Editing a minibinder against an anti-sigma factor antagonist

The target is an anti-sigma factor antagonist from Betaproteobacteria, or possibly one domain of it.

Target sequence: MMLNGNFTFESHREFKQATTAALETPGLTELEMDFGAVDYMDSAALGMLLLLNERANGRKVTLINCRGTVKAVLEIANFGKIFEIK

The site is a mostly helical surface that mixes hydrophobic side chains with polar and charged ones. The binder is a helical protein of 92 residues.

Starting binder: SDYTEQEILRIFTIFLLVLEGTPDSIRAAKKALRILLDVDAKVADEAVEILKEIVEEFRRETPPEELKSGKAVDAYAAKNAGRALKLLRANQ

Predicted starting complex, target first:
């Protein structure tokens, strides 16, 4: 699943709708979140990722192509303890 | 020092999960408290109950149109983050 632009509180409804559709895919065992086009995240975006992981209910969630401030925020929040980050 | 940038960022994130209020978001908030903030399960349960009270106050005091605004949510979380962080430190 590919994200773009600013990943913030204002985008949470669209994120939740898109991830709900992905998680309803029959036979899905993992989800990749591509941050290659994402330049900025706030604390709401971190919360949305934690909720996504809970909703995945044991399915693997991987965060890929994290760079710049996105990578820094994920490191500050210690999200490597919960997610595989590539 | 009282609070690090990591602790502040994490408590804002947890506040937003409690604001969502679904069973899944509450479980995510407790897991984040246990894993990211390294608190035991009893402390995490207590912290979530305090955050629920803060969220209920926020909902009563905030017009519905402002609930869609990240600025209003951030301001309220910042105003109340100290109460939640003090409780977490006192119970660790």
């Amino acid at each position: 699943m590919m994200l773009n632009g600013n990943f913030t509180f204002e985008s949470h409804r669209e994120f939740k709708q898109a991830t709900t559709a992905a998680l309803e895919t029959p036979g899905l065992t993992e989800l990749e979140m591509d941050f290659g086009a994402v330049d900025y995240m706030d604390s709401a975006a971190l919360g949305m990722l934690l909720l996504l992981n809970e909703r995945a209910n044991g399915r693997k969630v991987t965060l890929i192509n994290c760079r710049g401030t996105v990578k820094a925020v994920l490191e500050i929040a210690n999200f490597g303890k919960i997610f595989e980050i590539k | 020092s009282d609070y690090t940038e990591q602790e502040i960022l994490r408590i804002f994130t947890i506040f937003l999960l409690v604001l969502e209020g679904t069973p899944d978001s509450i479980r995510a908030a407790k897991k984040a408290l246990r894993i990211l903030l390294d608190v035991d399960a009893k402390v995490a349960d207590e912290a979530v109950e305090i955050l629920k009270e803060i969220v209920e106050e926020f909902r009563r005091e905030t017009p519905p149109e402002e609930l869609k605004s990240g600025k209003a949510v951030d301001a309220y979380a910042a105003k109340n983050a100290g109460r939640a962080l003090k409780l977490l430190r006192a119970n660790q």

All structures and binding effects described here are computed, and none has been measured. Each round edits the reference, meaning the best design so far, and edits carry forward only when the variant replaces it.

Problem 1. How does the starting design respond to changing alanine 28 to lysine in helix 2 and serine 69 to phenylalanine in a loop?

Solution. The pair is disfavored by the calculation. Ala28 rests against target Leu50 and Glu54, while Ser69 grazes target Phe9 and Glu10. The variant cannot be placed reliably on the target, and neither edit can be blamed alone.

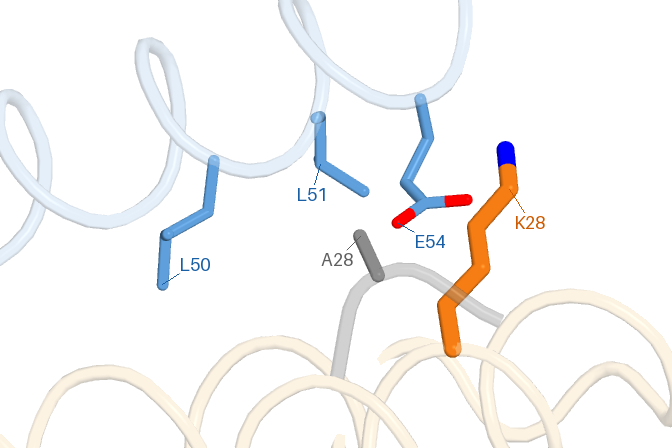
Alanine 28 to lysine, with the old side chain gray, the new one orange, and target Leu50, Leu51 and Glu54 blue. These views use one predicted model apiece and draw its polar contacts as dashes; the discussion ignores those that don't recur across predictions.

Problem 2. What follows from changing only serine 69 to tyrosine?

Solution. The edit is predicted to be neutral. Despite its large ring, Tyr69 only brushes target Phe9. Binder Phe12 settles against target Ser43, while the backbone of binder Gly70 loses its hydrogen bond to target Glu10.

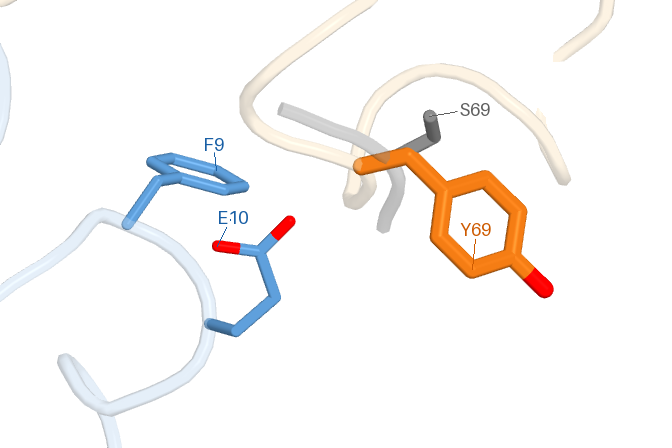
Serine 69 to tyrosine, beside target Phe9 and Glu10.

Problem 3. In helix 1, what is the effect of phenylalanine 12 to glutamine?

Solution. It is predicted to strengthen binding greatly, and the variant becomes the reference. Both side chains merely skim target Ser43, so direct contact does not explain the gain. Elsewhere, hydrogen bonds to the target's Ile76 backbone and Ser43 now come from binder Gln6 and Asp74 instead of Arg10 and Thr13. Removing the ring may let the helices seat differently.

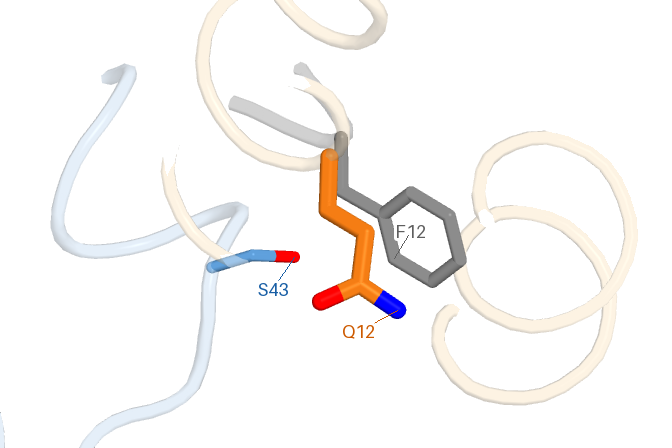
Phenylalanine 12 to glutamine, beside target Ser43.

Problem 4. How does lysine 31 to arginine, in helix 2, compare?

Solution. It scores about level with the reference. Either positive side chain forms a salt bridge with target Glu54, which suggests that the charge matters more than the group carrying it.

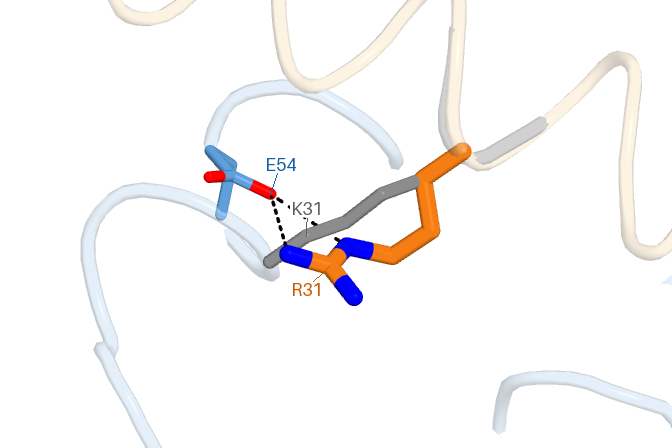
Lysine 31 to arginine, with target Glu54.

Problem 5. What happens when threonine 13 to leucine in helix 1 accompanies alanine 32 to leucine in helix 2?

Solution. The variant scores far below the reference. Thr13 lies against target Leu46 and Ala32 just reaches target Leu50, but with both leucines no dependable binding arrangement emerges. Crowding is plausible, though this round cannot separate the edits.

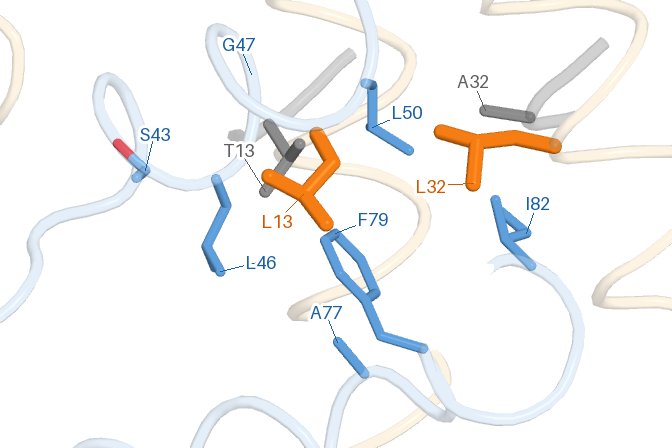
Threonine 13 to leucine and alanine 32 to leucine, among target residues including Leu46 and Leu50.

Problem 6. What does leucine 16 to histidine do in helix 1?

Solution. It is favored by the calculation and joins the reference. Leu16 contacts target Phe9 and Ala44. His16 keeps both and adds packing and a hydrogen bond with target Ser43. A ring bearing polar nitrogens seems to suit this partly aromatic, partly polar patch.

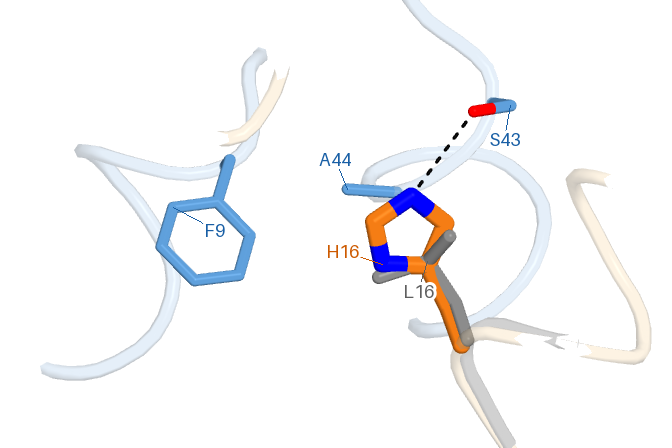
Leucine 16 to histidine, with target Phe9, Ser43 and Ala44.

Problem 7. How does alanine 28 to glutamate fare in helix 2?

Solution. It is predicted to be strongly deleterious. Ala28 sits against target Glu54, whereas Glu28, in a repositioned binder, makes a hydrogen bond to target His12 and a salt bridge to target Lys16. Added bulk and negative charge beside Glu54 may dislodge the original arrangement.

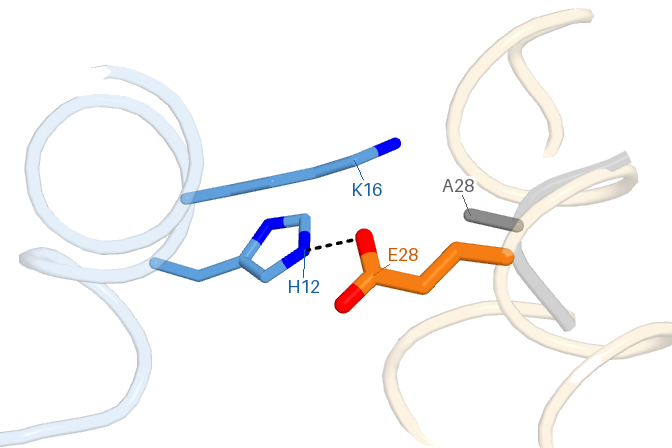
Alanine 28 to glutamate, with the old binder overlaid on the new pose near target His12 and Lys16.

Problem 8. With binder His16 now present, what comes of lysine 31 to arginine?

Solution. Predicted binding is again essentially unchanged. The salt bridge to target Glu54 persists, and binder Ala32 gains contact with target Leu50 to no evident advantage. Lys31 stays.

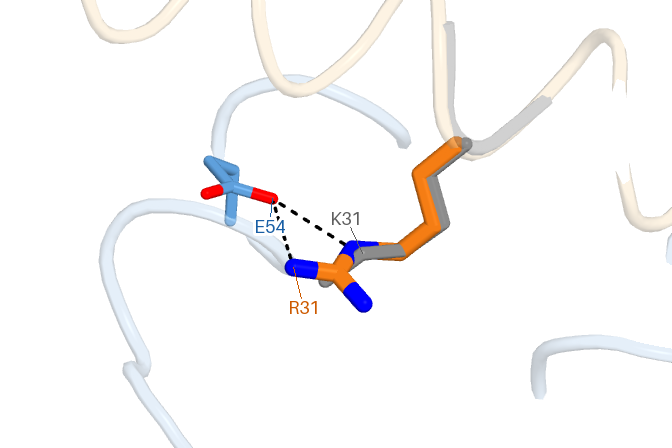
Lysine 31 to arginine, beside target Glu54.

Problem 9. Back in helix 1, what about glutamine 12 to leucine?

Solution. The calculation has no clear preference, so Gln12 remains. Leu12 meets target Ser43 more fully than glutamine does. Since polar and nonpolar replacements fare alike, the gain in round 3 probably comes from removing phenylalanine.

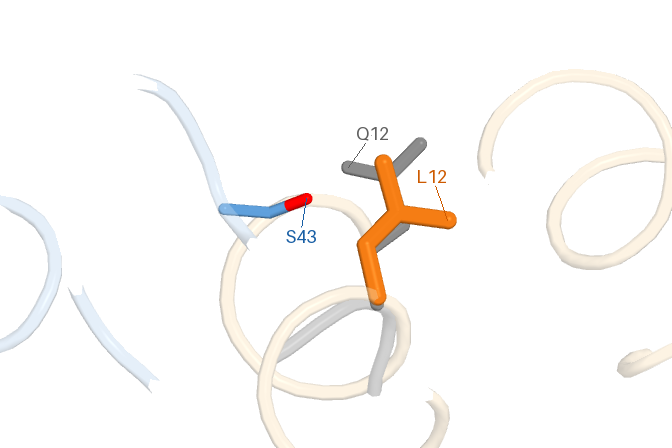
Glutamine 12 to leucine, with target Ser43.

Problem 10. What results from arginine 10 to glutamine in helix 1 together with valine 73 to isoleucine in helix 4?

Solution. The pair is predicted to be beneficial, and both edits enter the reference. Arg10 only skirts target Ile76, Ala77 and Asn78, while Gln10 nestles against Ala77 and hydrogen-bonds to its backbone. The larger Ile73 reaches target Phe9, where valine has no steady contact. Binder Glu5 also gains contact with target Ile76. Either edit, or both, could be responsible.

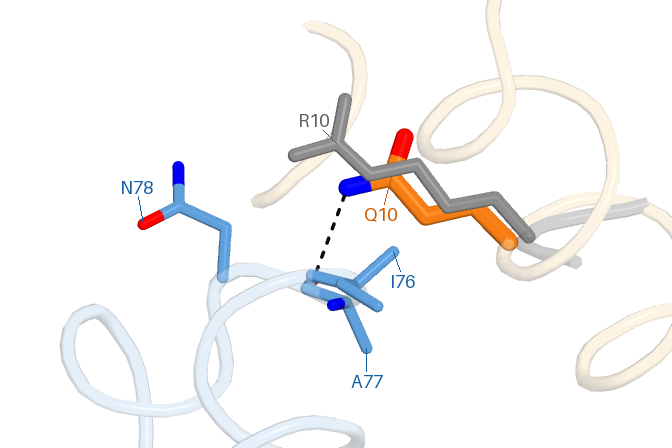
Arginine 10 to glutamine, with target Ile76, Ala77 and Asn78.

Problem 11. How is leucine 9 to methionine received in helix 1?

Solution. It is predicted to weaken binding. Leu9 fits among target Ser43, Leu46, Val73, Ile76 and Ala77. Met9 retains only Leu46 and Ile76, and binder Gln10 loses its hold on target Ala77. Branched leucine apparently fills this hollow better than a flexible, unbranched chain.

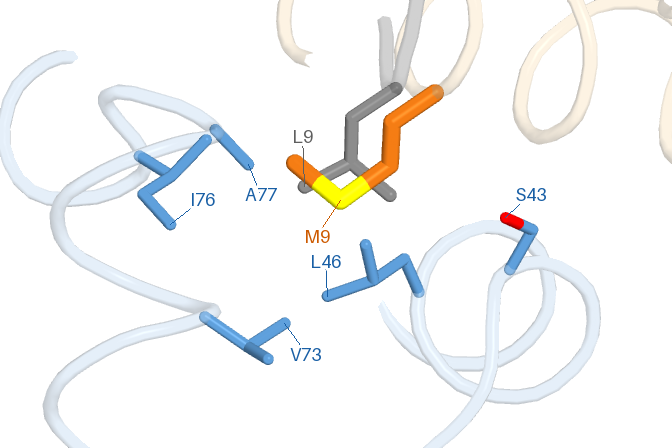
Leucine 9 to methionine, amid target Ser43, Leu46, Val73, Ile76 and Ala77.

Problem 12. In helix 4, what follows from aspartate 74 to glutamate?

Solution. The predicted effect is neutral, and Asp74 stays. Both acids hydrogen-bond to target Ser43 while lying near the like charge of target Asp42. The longer Glu74 also presses against Ser43 and bonds to its backbone, without apparent benefit.

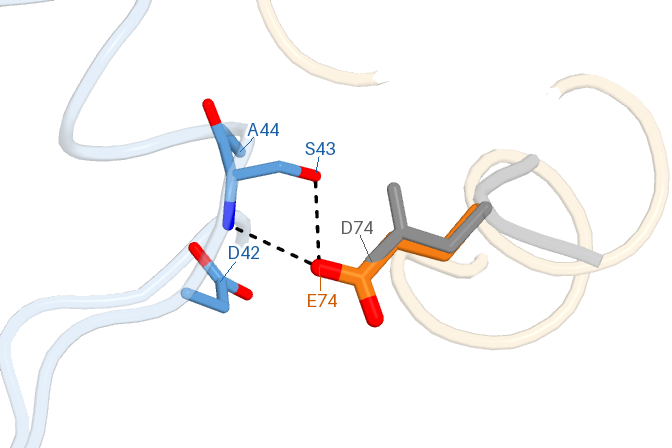
Aspartate 74 to glutamate, near target Asp42, Ser43 and Ala44.

Problem 13. What does alanine 32 to leucine do on its own?

Solution. It is heavily disfavored by the calculation. Leu32 leans on target Leu50, which alanine scarcely reaches, but binder Leu9 and Gln10 lose packing with target Val73 and Ala77, respectively. The larger side chain may act as a wedge. This edit could suffice to explain round 5, leaving the effect of Leu13 unknown.

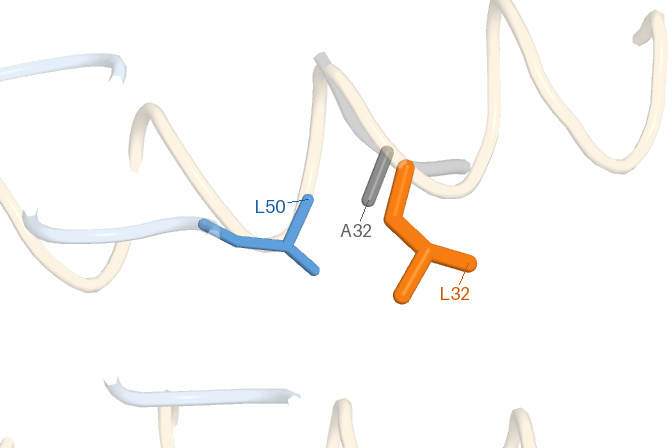
Alanine 32 to leucine, beside target Leu50.

Problem 14. How does alanine 28 to tryptophan compare with the reference?

Solution. It scores far below. Ala28 lightly touches target Leu50, Leu51 and Glu54. Trp28 spreads over target Leu50, Asn53, Glu54 and Ile82 and hydrogen-bonds to Glu54, which loses its salt bridge with binder Lys31 and its packing with binder Arg27. The ring seems to make its contacts at its neighbors' expense.

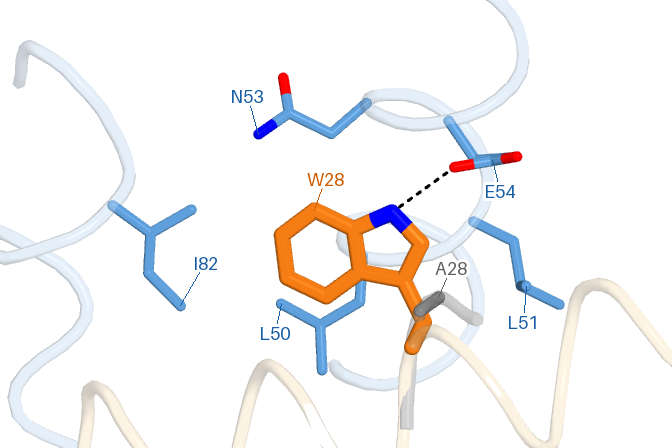
Alanine 28 to tryptophan, with target Leu50, Leu51, Asn53, Glu54 and Ile82.

Problem 15. Early in helix 1, what is the effect of glutamate 5 to proline?

Solution. The edit is predicted to be deleterious. Glu5 lies along target Ile76, which Pro5 hardly reaches. The reduced contact may be the cause, and proline's constrained backbone could also alter the start of the helix.

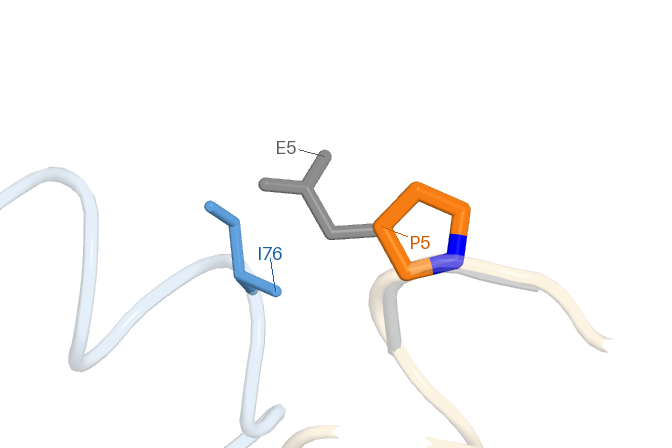
Glutamate 5 to proline, beside target Ile76.

Problem 16. What happens on changing aspartate 74 to leucine?

Solution. The variant scores below the reference. Leu74 replaces the like-charge pairing at target Asp42 with simple packing, but it cannot hydrogen-bond to target Ser43. Aspartate and glutamate both make that bond, suggesting that it outweighs the repulsion.

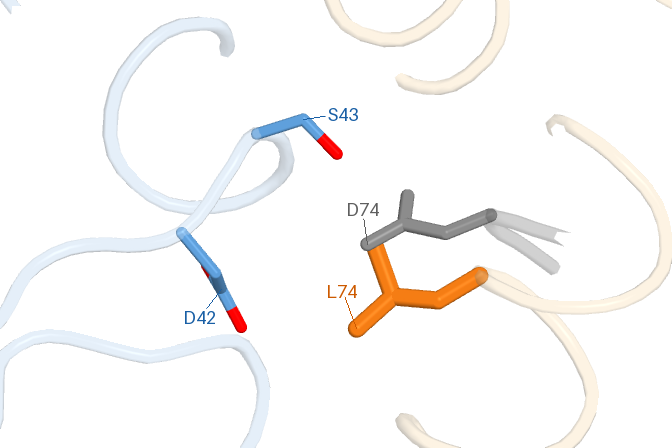
Aspartate 74 to leucine, with target Asp42 and Ser43.

Problem 17. How does histidine 16 to glutamine fare?

Solution. Binding is predicted to weaken. Gln16 preserves the hydrogen bond to target Ser43 and the contact with target Ala44 but gives up target Phe9. Leucine reaches Phe9 without the bond, so histidine's advantage probably lies in doing both.

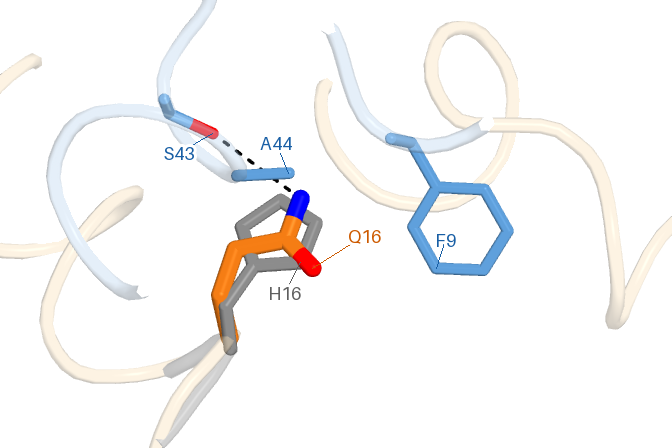
Histidine 16 to glutamine, near target Phe9, Ser43 and Ala44.

Problem 18. Within helix 2, what comes of pairing alanine 28 to leucine with leucine 36 to isoleucine?

Solution. The calculation strongly disfavors the pair. Leu28 bears on target Leu50, Leu51 and Glu54, which alanine only grazes, and binder Leu17 loses contact with Leu50. Ile36 keeps target Phe79 and Ile82 but lets go of target Asn78. Neither edit is isolated, although crowding at position 28 would fit every replacement tried there.

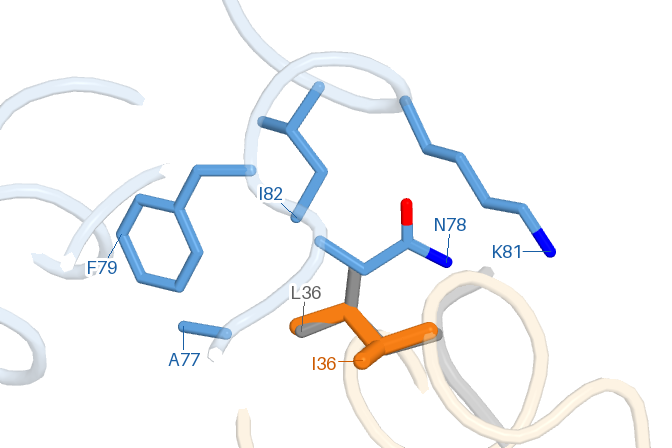
Leucine 36 to isoleucine, among target residues including Asn78, Phe79 and Ile82.

The best design overall is the reference from round 10. It carries phenylalanine 12 to glutamine, leucine 16 to histidine, arginine 10 to glutamine and valine 73 to isoleucine. It scores far above the start, and its interface is modelled with confidence.

Final binder: SDYTEQEILQIQTIFHLVLEGTPDSIRAAKKALRILLDVDAKVADEAVEILKEIVEEFRRETPPEELKSGKAIDAYAAKNAGRALKLLRANQ

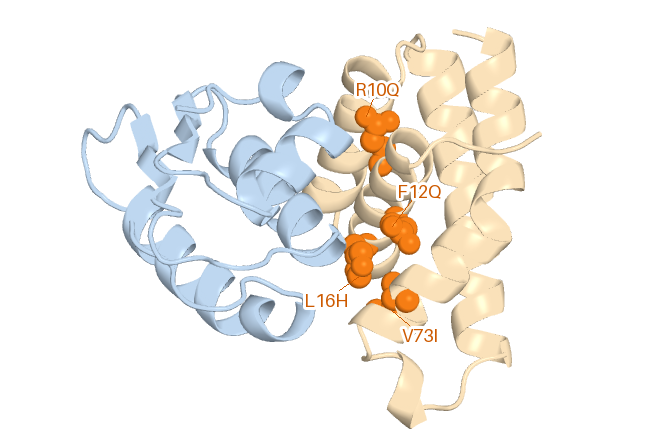
The final complex, with the target pale blue, the binder pale orange, and side chains that differ from the start as orange spheres.

Against this target, the predictions favor closely fitted hydrophobic packing supported by a few polar contacts. On binder helix 1, they prefer leucine to methionine at position 9, against target Leu46, Val73 and Ile76, and histidine at position 16, spanning target Phe9 and Ser43. Position 12 accepts glutamine or leucine. Binder Gln10 and Ile73 are favored as a pair, reaching target Ala77 and Phe9. Lysine or arginine serves at binder position 31, opposite target Glu54, as does either acid at position 74, bonded to target Ser43. Binder Thr13, Leu17, Ile35 and Leu36 provide further modelled packing, though none is varied alone.

The predictions argue against phenylalanine at binder position 12, proline at 5 and leucine at 74. Above all, they favor keeping the small alanines at positions 28 and 32, facing target Leu50. Every variant that enlarges either one scores below its reference, even when the new side chain gains contacts.